The target was a peptidase C39-like domain-containing protein: MWHKFNPNPRGSSVGDCAVRAVAAATGQSWEQAYIGLAMMGYALGDMPSANRTWGAYLQKRGFKRRLVEADCSTCYTVEDFAREYPRGIYVLGCSGHVLAVVNGEWIDSWDSGAECPIYYWYKED

The starting binder was an antibody Fv, with each chain numbered sequentially: VH: QVQLVQSGAEVKKPGASVKVSCKASGYTSTYYLIHWVRQAPGQGLEWMGRISYKRGNTKYAPRLQDRVTMTRDTSTSTVYMELSSLRSEDTAVYYCARGLIPTGNGMAVWGQGTTVTVSS VL: DVVMTQSPLSLPVTLGQPASISCKSSQSLLFDGFDDLLNWFQQRPGQSPRRLIYKGSERDSGVPDRFSGSGSGTDFTLKISRVEAEDVGVYYCMQSLQSPYTFGQGTRLEIK

The two are predicted to dock like this:
Amino acid sequence: MWHKFNPNPRGSSVGDCAVRAVAAATGQSWEQAYIGLAMMGYALGDMPSANRTWGAYLQKRGFKRRLVEADCSTCYTVEDFAREYPRGIYVLGCSGHVLAVVNGEWIDSWDSGAECPIYYWYKED
Amino acid sequence: QVQLVQSGAEVKKPGASVKVSCKASGYTSTYYLIHWVRQAPGQGLEWMGRISYKRGNTKYAPRLQDRVTMTRDTSTSTVYMELSSLRSEDTAVYYCARGLIPTGNGMAVWGQGTTVTVSS
Amino acid sequence: DVVMTQSPLSLPVTLGQPASISCKSSQSLLFDGFDDLLNWFQQRPGQSPRRLIYKGSERDSGVPDRFSGSGSGTDFTLKISRVEAEDVGVYYCMQSLQSPYTFGQGTRLEIK
């Protein structure tokens, strides 16, 4: 089930999907997630929104990475994932988008249930 | 435990077609890919293609795409591979192999193999 | 197509000794900066292939810990720390980064 979520303190609709996903997955505020990703990006020499940047940030916070064995032609969706993983905290990487799935609900500023993940980060426990 | 059980050996003449089945058992998820891999006598492995069991979408090796068709029957949990216009060089053992989509487990479980012999 | 090249093609080994098999790809197998999409398979005589290693170094469930995978990018190695009689067979590397998936030529491991 989609849970609408926009933690941006100004309510803005901007390209902050990585900040939003990290905030949802870690329980951080938008501001804390933004600064964390900015510092990681600075250290890596990449944009805060780069996959390697927010991925490395999650990795430092105890997340592990798993692949989805699919390409866009296979059509395994965020909704399919949420149905198969009704418990736990995940951050799903899609082509051009990132979102959190928490306890079987995808948490995003728009209904991204039809998006196709190609990998995800998860936390054991 | 998940098992893949394939149909029995086939002997065919050149120009014919063969249809090999691969039945999955011991399953709770429908979100998996079935790959087909063949091995000519004394040779290495050749990937032929794959099918998404749930969606039916396929991707074929370019070398074979004009002759191979993969289908599935969701009522019987069975996937089929059909190879047409058979030649003697198509003589091989044909394997199906499964990967779970959400765990990146490509070809983790293999069928027992199906020997297809093409001779005049 | 991504070309996978194994060496050696034939590997006679004394029981209890280590064995090492090299696999090189014609292009990097690193996906998204994190995972190398390189797999190792074992095929015992008369049997179906069995996956040993995925993602370059991750051992499958039930695979003995004497098997290990290493390397990244284009150069990968499968190691067996102490060869046992049951390890006889042909070993294949395979890339799963892009279609068509392609295998190395195989390395035949034999006890001398």

All structures and outcomes were computational predictions, not measurements.

Per the model, asparagine in place of VH Tyr31 probably impaired recognition of the target. The tyrosine had rested against target Tyr76, Asp80 and Glu84 and hydrogen-bonded to Asp80 and Arg83. Asparagine bonded to Glu84 but lost both original bonds, suggesting that this helix favored the ring's reach.

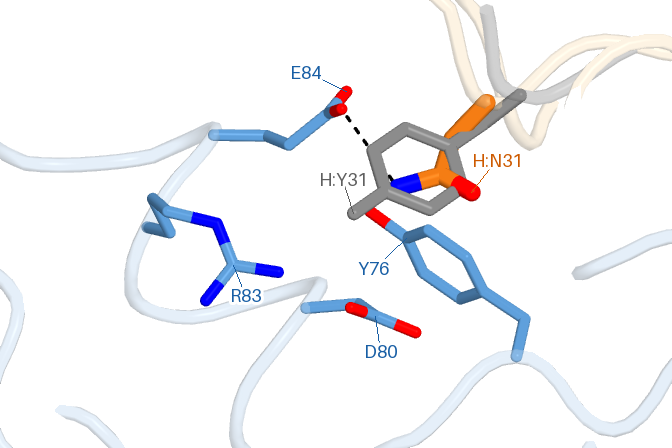
Asparagine in place of VH Tyr31, with the old side chain gray, the new one orange, and target Tyr76, Asp80, Arg83 and Glu84 blue. Here and below, any dashes link polar atoms that lie close in one sampled model; the discussion ignores those that don't recur across predictions.

With glutamate in place of VH His35 and methionine in place of VH Pro102, the predicted verdict for binding was impairment. Methionine added packing against target Phe81 and Tyr120, but glutamate replaced a hydrogen bond to target Glu69 with a nearby like charge. Repulsion was a plausible cause, although neither change was tested alone.

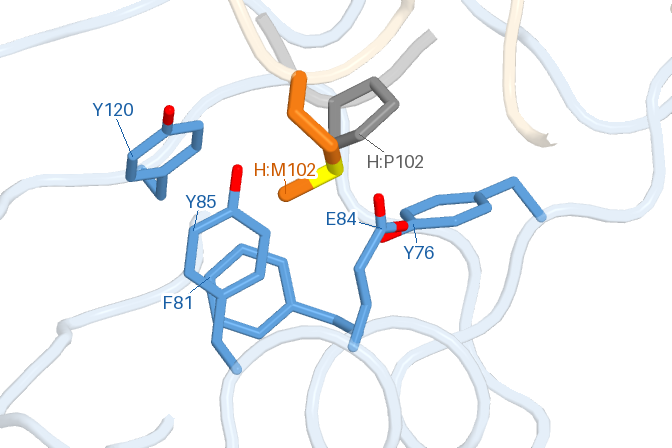
Methionine in place of VH Pro102, with target Tyr76, Phe81, Glu84, Tyr85 and Tyr120.

A variant with threonine in place of VH Leu100 and valine in place of VH Asn105 had an estimated affinity below that of the running best. Both positions only grazed the target before and after. A bond from the VH Gly106 backbone to target Glu69 disappeared, but the contacts offered no clear explanation.

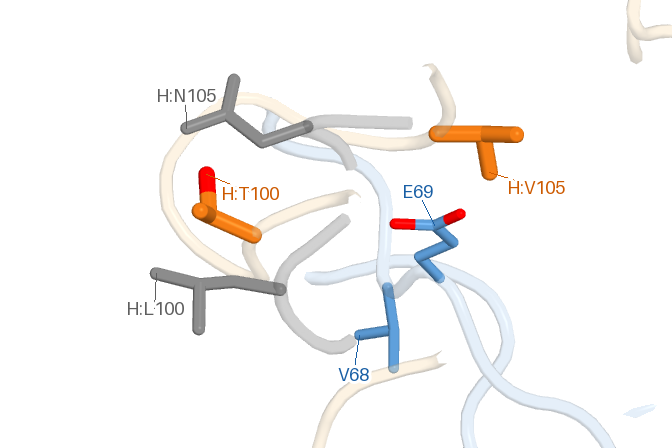
Threonine in place of VH Leu100 and valine in place of VH Asn105, with target Val68 and Glu69.

The computed binding call for serine in place of VH Pro102 and asparagine in place of VL Leu37 was a gain. Serine kept proline's packing against target Tyr76 and Tyr85 and its backbone bond to Tyr120, while adding hydrogen bonds to Glu84 and Tyr85. Asparagine largely withdrew from target Leu67. The new bonds may have outweighed that loss, and both changes were carried forward.

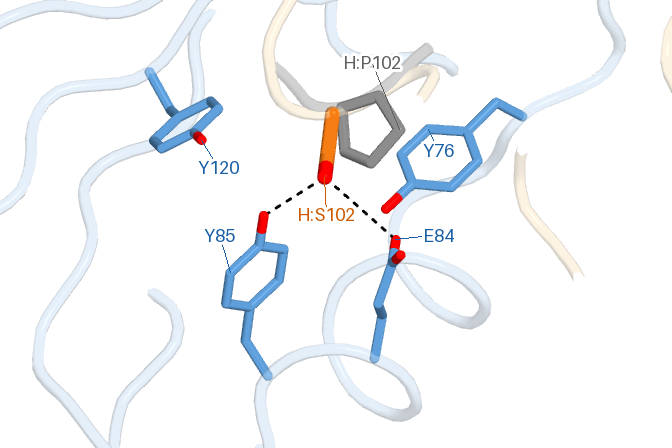
Serine in place of VH Pro102, with target Tyr76, Glu84, Tyr85 and Tyr120.

Histidine in place of VH Ser102 and glutamine in place of VH Thr103 probably impaired recognition, according to the model. Histidine bonded to target Tyr85 and Tyr120 but left Tyr76 and Glu84, and glutamine, like threonine, made little contact. The backbone bond between VH Gly104 and target Leu67 also broke, suggesting that the bulkier pair displaced the loop.

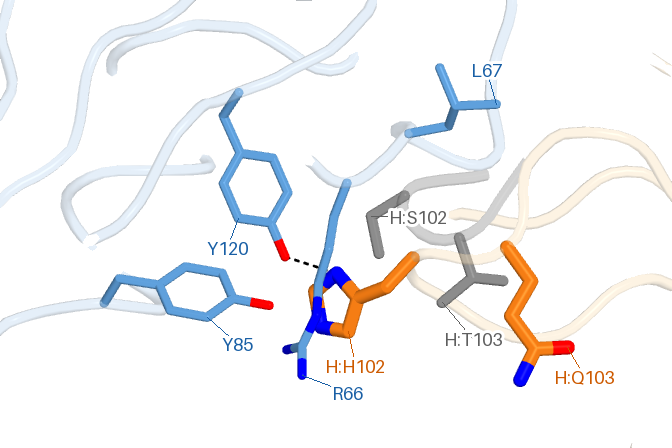
Histidine in place of VH Ser102 and glutamine in place of VH Thr103, with target Arg66, Leu67, Tyr85 and Tyr120.

When glutamate was introduced in place of VL Asp32, the predicted verdict was essentially no change. Either acid formed a salt bridge with target Arg65, and glutamate's extra hydrogen bond to target Asn51 brought no evident benefit. Aspartate was retained.

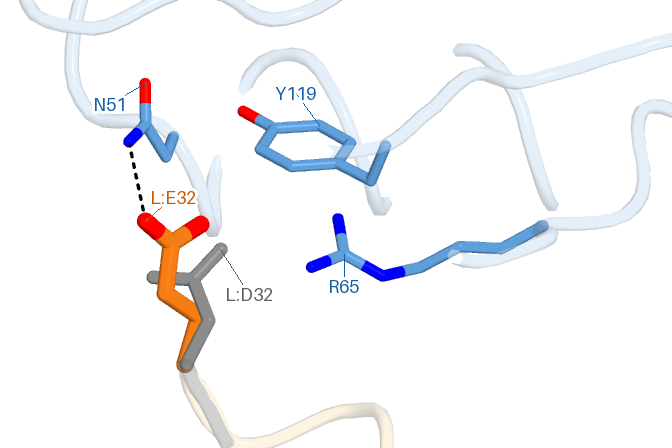
Glutamate in place of VL Asp32, with target Asn51, Arg65 and Tyr119.

The next step put histidine in place of VH Arg50, asparagine in place of VH Ser102, serine in place of VH Thr103 and glutamate in place of VL Asp32; estimated affinity fell below that of the running best. Histidine reduced a salt bridge with target Asp71 to a hydrogen bond, asparagine lost serine's bonds and packing, and VH position 103 remained peripheral. Because the glutamate had been neutral alone, the VH changes were the likelier cause.

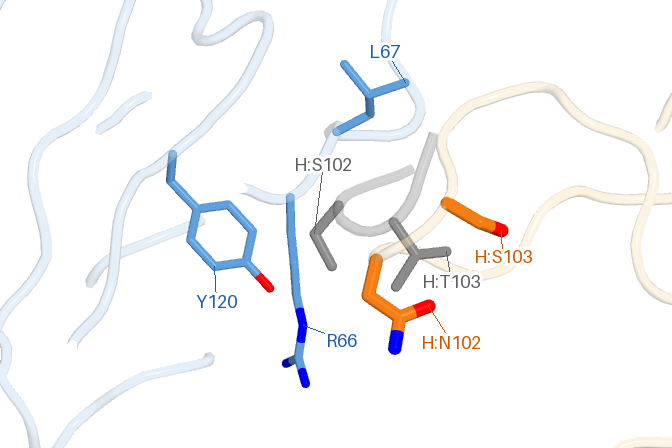
Asparagine in place of VH Ser102 and serine in place of VH Thr103, with target Arg66, Leu67 and Tyr120.

The modelled binding call for valine in place of VH Ser102 was a loss. Valine preserved the packing against target Tyr76 and Tyr85 but could not hydrogen-bond to Glu84 or Tyr85. This single change suggested that serine's hydroxyl mattered even in aromatic surroundings.

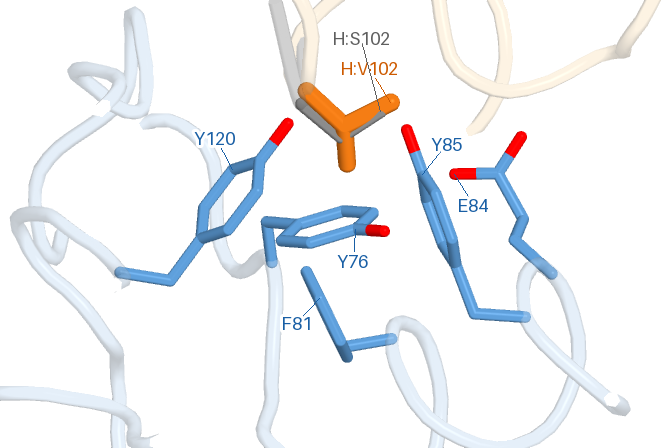
Valine in place of VH Ser102, with target Tyr76, Phe81, Glu84, Tyr85 and Tyr120.

Per the model, glycine in place of VH Ser102 and lysine in place of VL Phe31 probably impaired recognition severely. Glycine exchanged serine's contacts for a backbone bond to target Arg66, while lysine gave up the ring's packing against target Leu67 and Ile118. Backbone bonds to target Leu67 and Glu69 also vanished. A looser loop and lost hydrophobic contact may both have contributed.

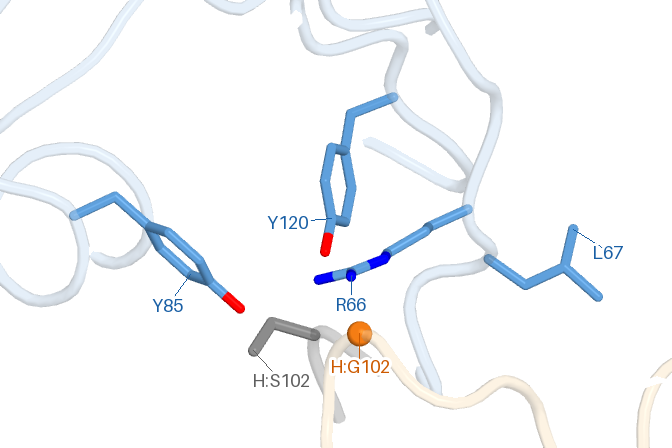
Glycine in place of VH Ser102, with target Arg66, Leu67, Tyr85 and Tyr120.

With leucine in place of VL Phe34 and serine in place of VL Asp35, the predicted verdict was severe impairment. Leucine still touched target Arg65 but no longer Arg52 or Trp121, and serine lost aspartate's salt bridge to Arg65. The costs of removing the ring and the charge could not be separated.

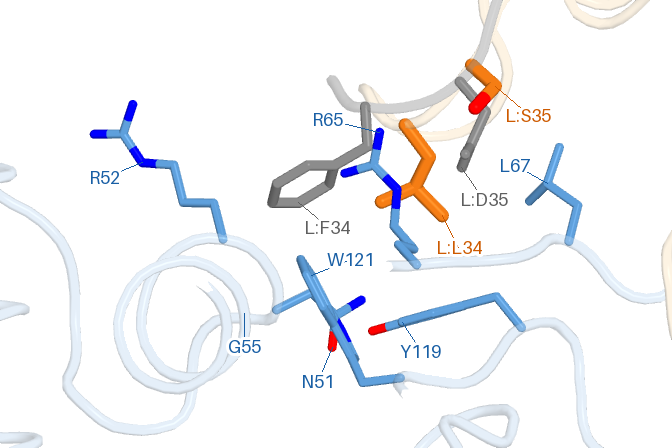
Leucine in place of VL Phe34 and serine in place of VL Asp35, with target residues including Arg52, Arg65, Leu67 and Trp121.

With tryptophan in place of VL Phe34, affinity was estimated to exceed that of the running best. The larger ring left target Arg52 but kept Arg65 and Trp121 and spread across Gly55, Ala56 and Gln59. The small glycine and alanine probably left room for a broad aromatic face on this helix. The change was carried forward.

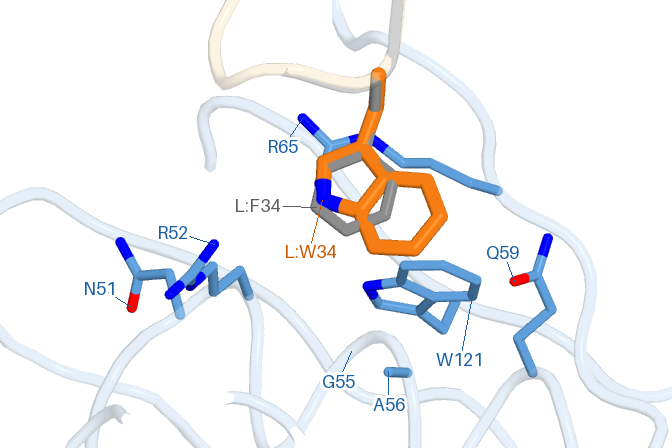
Tryptophan in place of VL Phe34, with target residues including Gly55, Ala56, Gln59, Arg65 and Trp121.

The computed call for proline in place of VH Ser102 and phenylalanine in place of VL Trp34 was a loss of binding strength. Restoring these starting residues removed the hydrogen bonds to target Glu84 and Tyr85 and the packing against Ala56 and Gln59, consistent with the earlier steps.

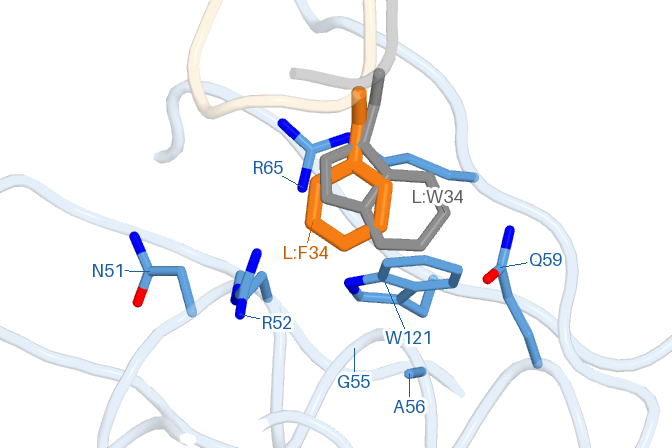
Phenylalanine in place of VL Trp34, with target residues including Arg52, Ala56, Gln59, Arg65 and Trp121.

Proline in place of VL Asp35 probably impaired recognition greatly, the model indicated. Aspartate had lain against target Arg65 and Leu67 and paired with the arginine's charge, whereas proline made no lasting contact. VL Asp32 also lost its salt bridge to target Arg65, suggesting that proline distorted the loop as well as removing a charge.

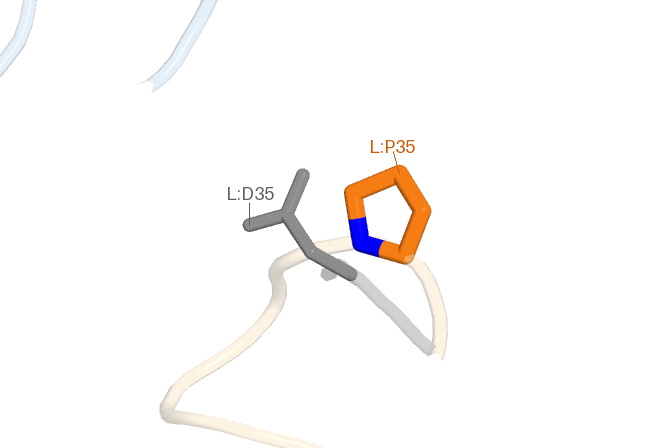
Proline in place of VL Asp35, with the old binder laid onto the new pose and no target residue near enough to draw.

When aspartate was introduced in place of VH Lys54 and lysine in place of VH Gly104, the predicted verdict was improvement. VH position 54 had no persistent target contact in either form. The new lysine kept glycine's backbone bond to target Leu67 and lay along Leu67, Val68 and Glu69, plausibly adding useful packing near an opposite charge. Both changes were carried forward, their separate contributions unknown.

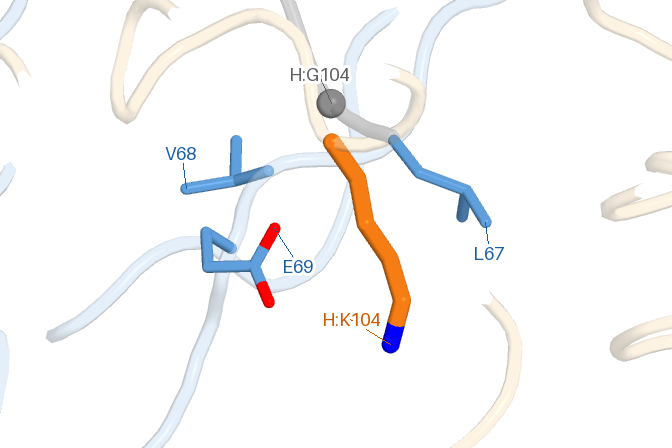
Lysine in place of VH Gly104, with target Leu67, Val68 and Glu69.

A variant with tyrosine in place of both VH Arg55 and VH Ile101 had an estimated affinity far below that of the running best. The first tyrosine added contacts with target Tyr76 but traded a salt bridge to Asp80 for a hydrogen bond. The second lost isoleucine's packing against target Thr74. These modest differences did not account for so large a drop.

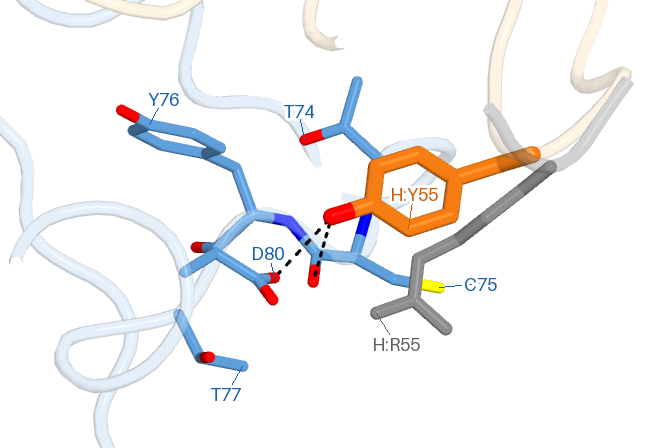
Tyrosine in place of VH Arg55, with target Thr74, Cys75, Tyr76, Thr77 and Asp80.

For glutamine in place of VH Thr103, aspartate in place of VH Asn105, asparagine in place of VL Asp36 and arginine in place of VL Tyr101, the modelled binding call was a gain. Glutamine added a hydrogen bond to the existing packing against target Arg66, and aspartate formed a new salt bridge with that residue. Arginine turned a hydrogen bond to target Glu69 into a salt bridge, while VL position 36 stayed out of contact. Better charge pairing may have offset the loss of VH Arg55's bonds to target Cys75 and Asp80 and the approach of VL Arg51 to target Arg66. All four changes were carried forward.

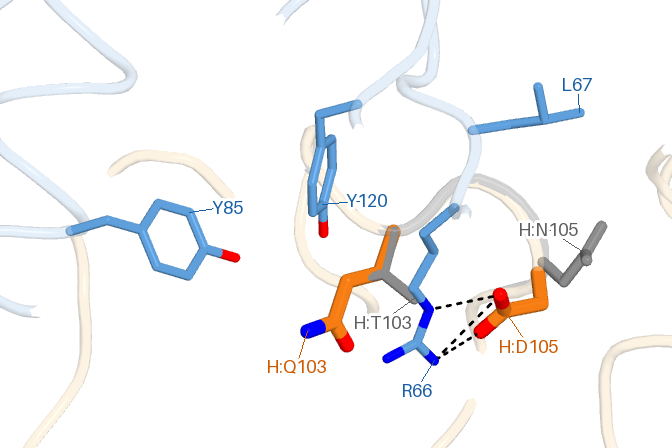
Glutamine in place of VH Thr103 and aspartate in place of VH Asn105, with target Arg66, Leu67, Tyr85 and Tyr120.

Per the model, asparagine in place of VH Ser29 and phenylalanine in place of VL Asp35 probably impaired recognition severely. Asparagine reproduced serine's contacts with target Glu84. Phenylalanine settled against target Arg66 and Leu67 but forfeited the salt bridge to Arg65, the likelier source of the damage.

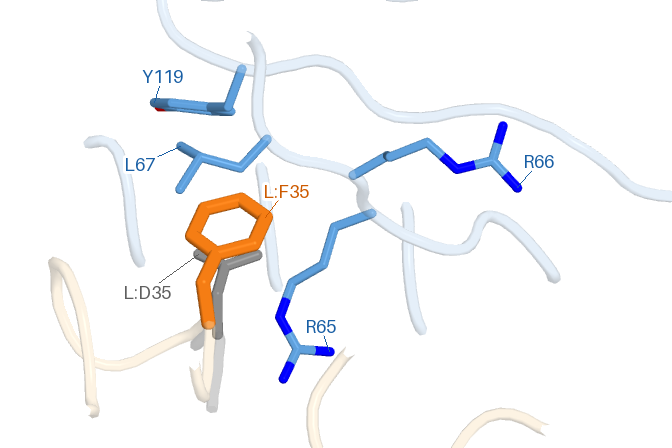
Phenylalanine in place of VL Asp35, with target Arg65, Arg66, Leu67 and Tyr119.

The best design overall carried VH Asp54, Ser102, Gln103, Lys104 and Asp105 with VL Trp34, Asn36, Asn37 and Arg101. Its interface was confidently modelled, and it was predicted to bind far better than the start: VH: QVQLVQSGAEVKKPGASVKVSCKASGYTSTYYLIHWVRQAPGQGLEWMGRISYDRGNTKYAPRLQDRVTMTRDTSTSTVYMELSSLRSEDTAVYYCARGLISQKDGMAVWGQGTTVTVSS VL: DVVMTQSPLSLPVTLGQPASISCKSSQSLLFDGWDNNLNWFQQRPGQSPRRLIYKGSERDSGVPDRFSGSGSGTDFTLKISRVEAEDVGVYYCMQSLQSPRTFGQGTRLEIK

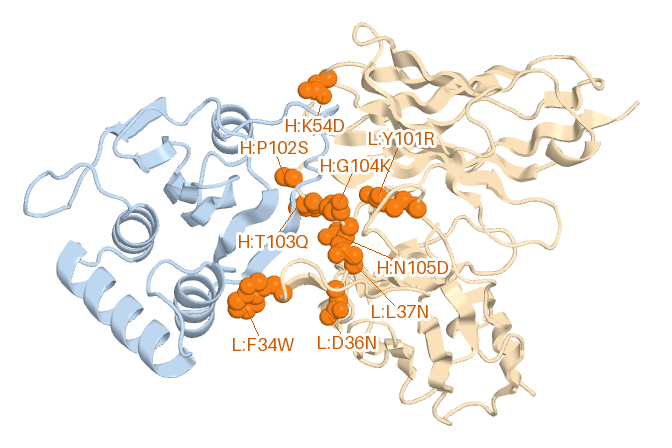
The final complex, with the target pale blue, the binder pale orange and side chains that differ from the start as orange spheres.

The predictions favored a binder that matched the charges along target Arg65 to Asp71. Acids at VL 32 and 35 met target Arg65, VH Asp105 met target Arg66, VH Lys104 and VL Arg101 met target Glu69, and VH Arg50 met target Asp71. Backbone bonds from VH 101 and 104 anchored the same stretch. Around it, the favored side chains were tryptophan at VL 34 against the target's Gly55 helix, phenylalanine at VL 31 over target Leu67 and Ile118, tyrosine at VH 31 reaching target Asp80 and Arg83, and a small hydroxyl-bearing serine at VH 102 beside target Tyr85.

The predictions argued most consistently against replacing VL Asp35, since every variant lacking it fared far worse. They also disfavored every tested departure from VH Ser102 and, on the evidence of paired changes only, an acid at VH 35 beside target Glu69, nonaromatic residues at VL 31 or 34, and tyrosines at VH 55 and 101 together.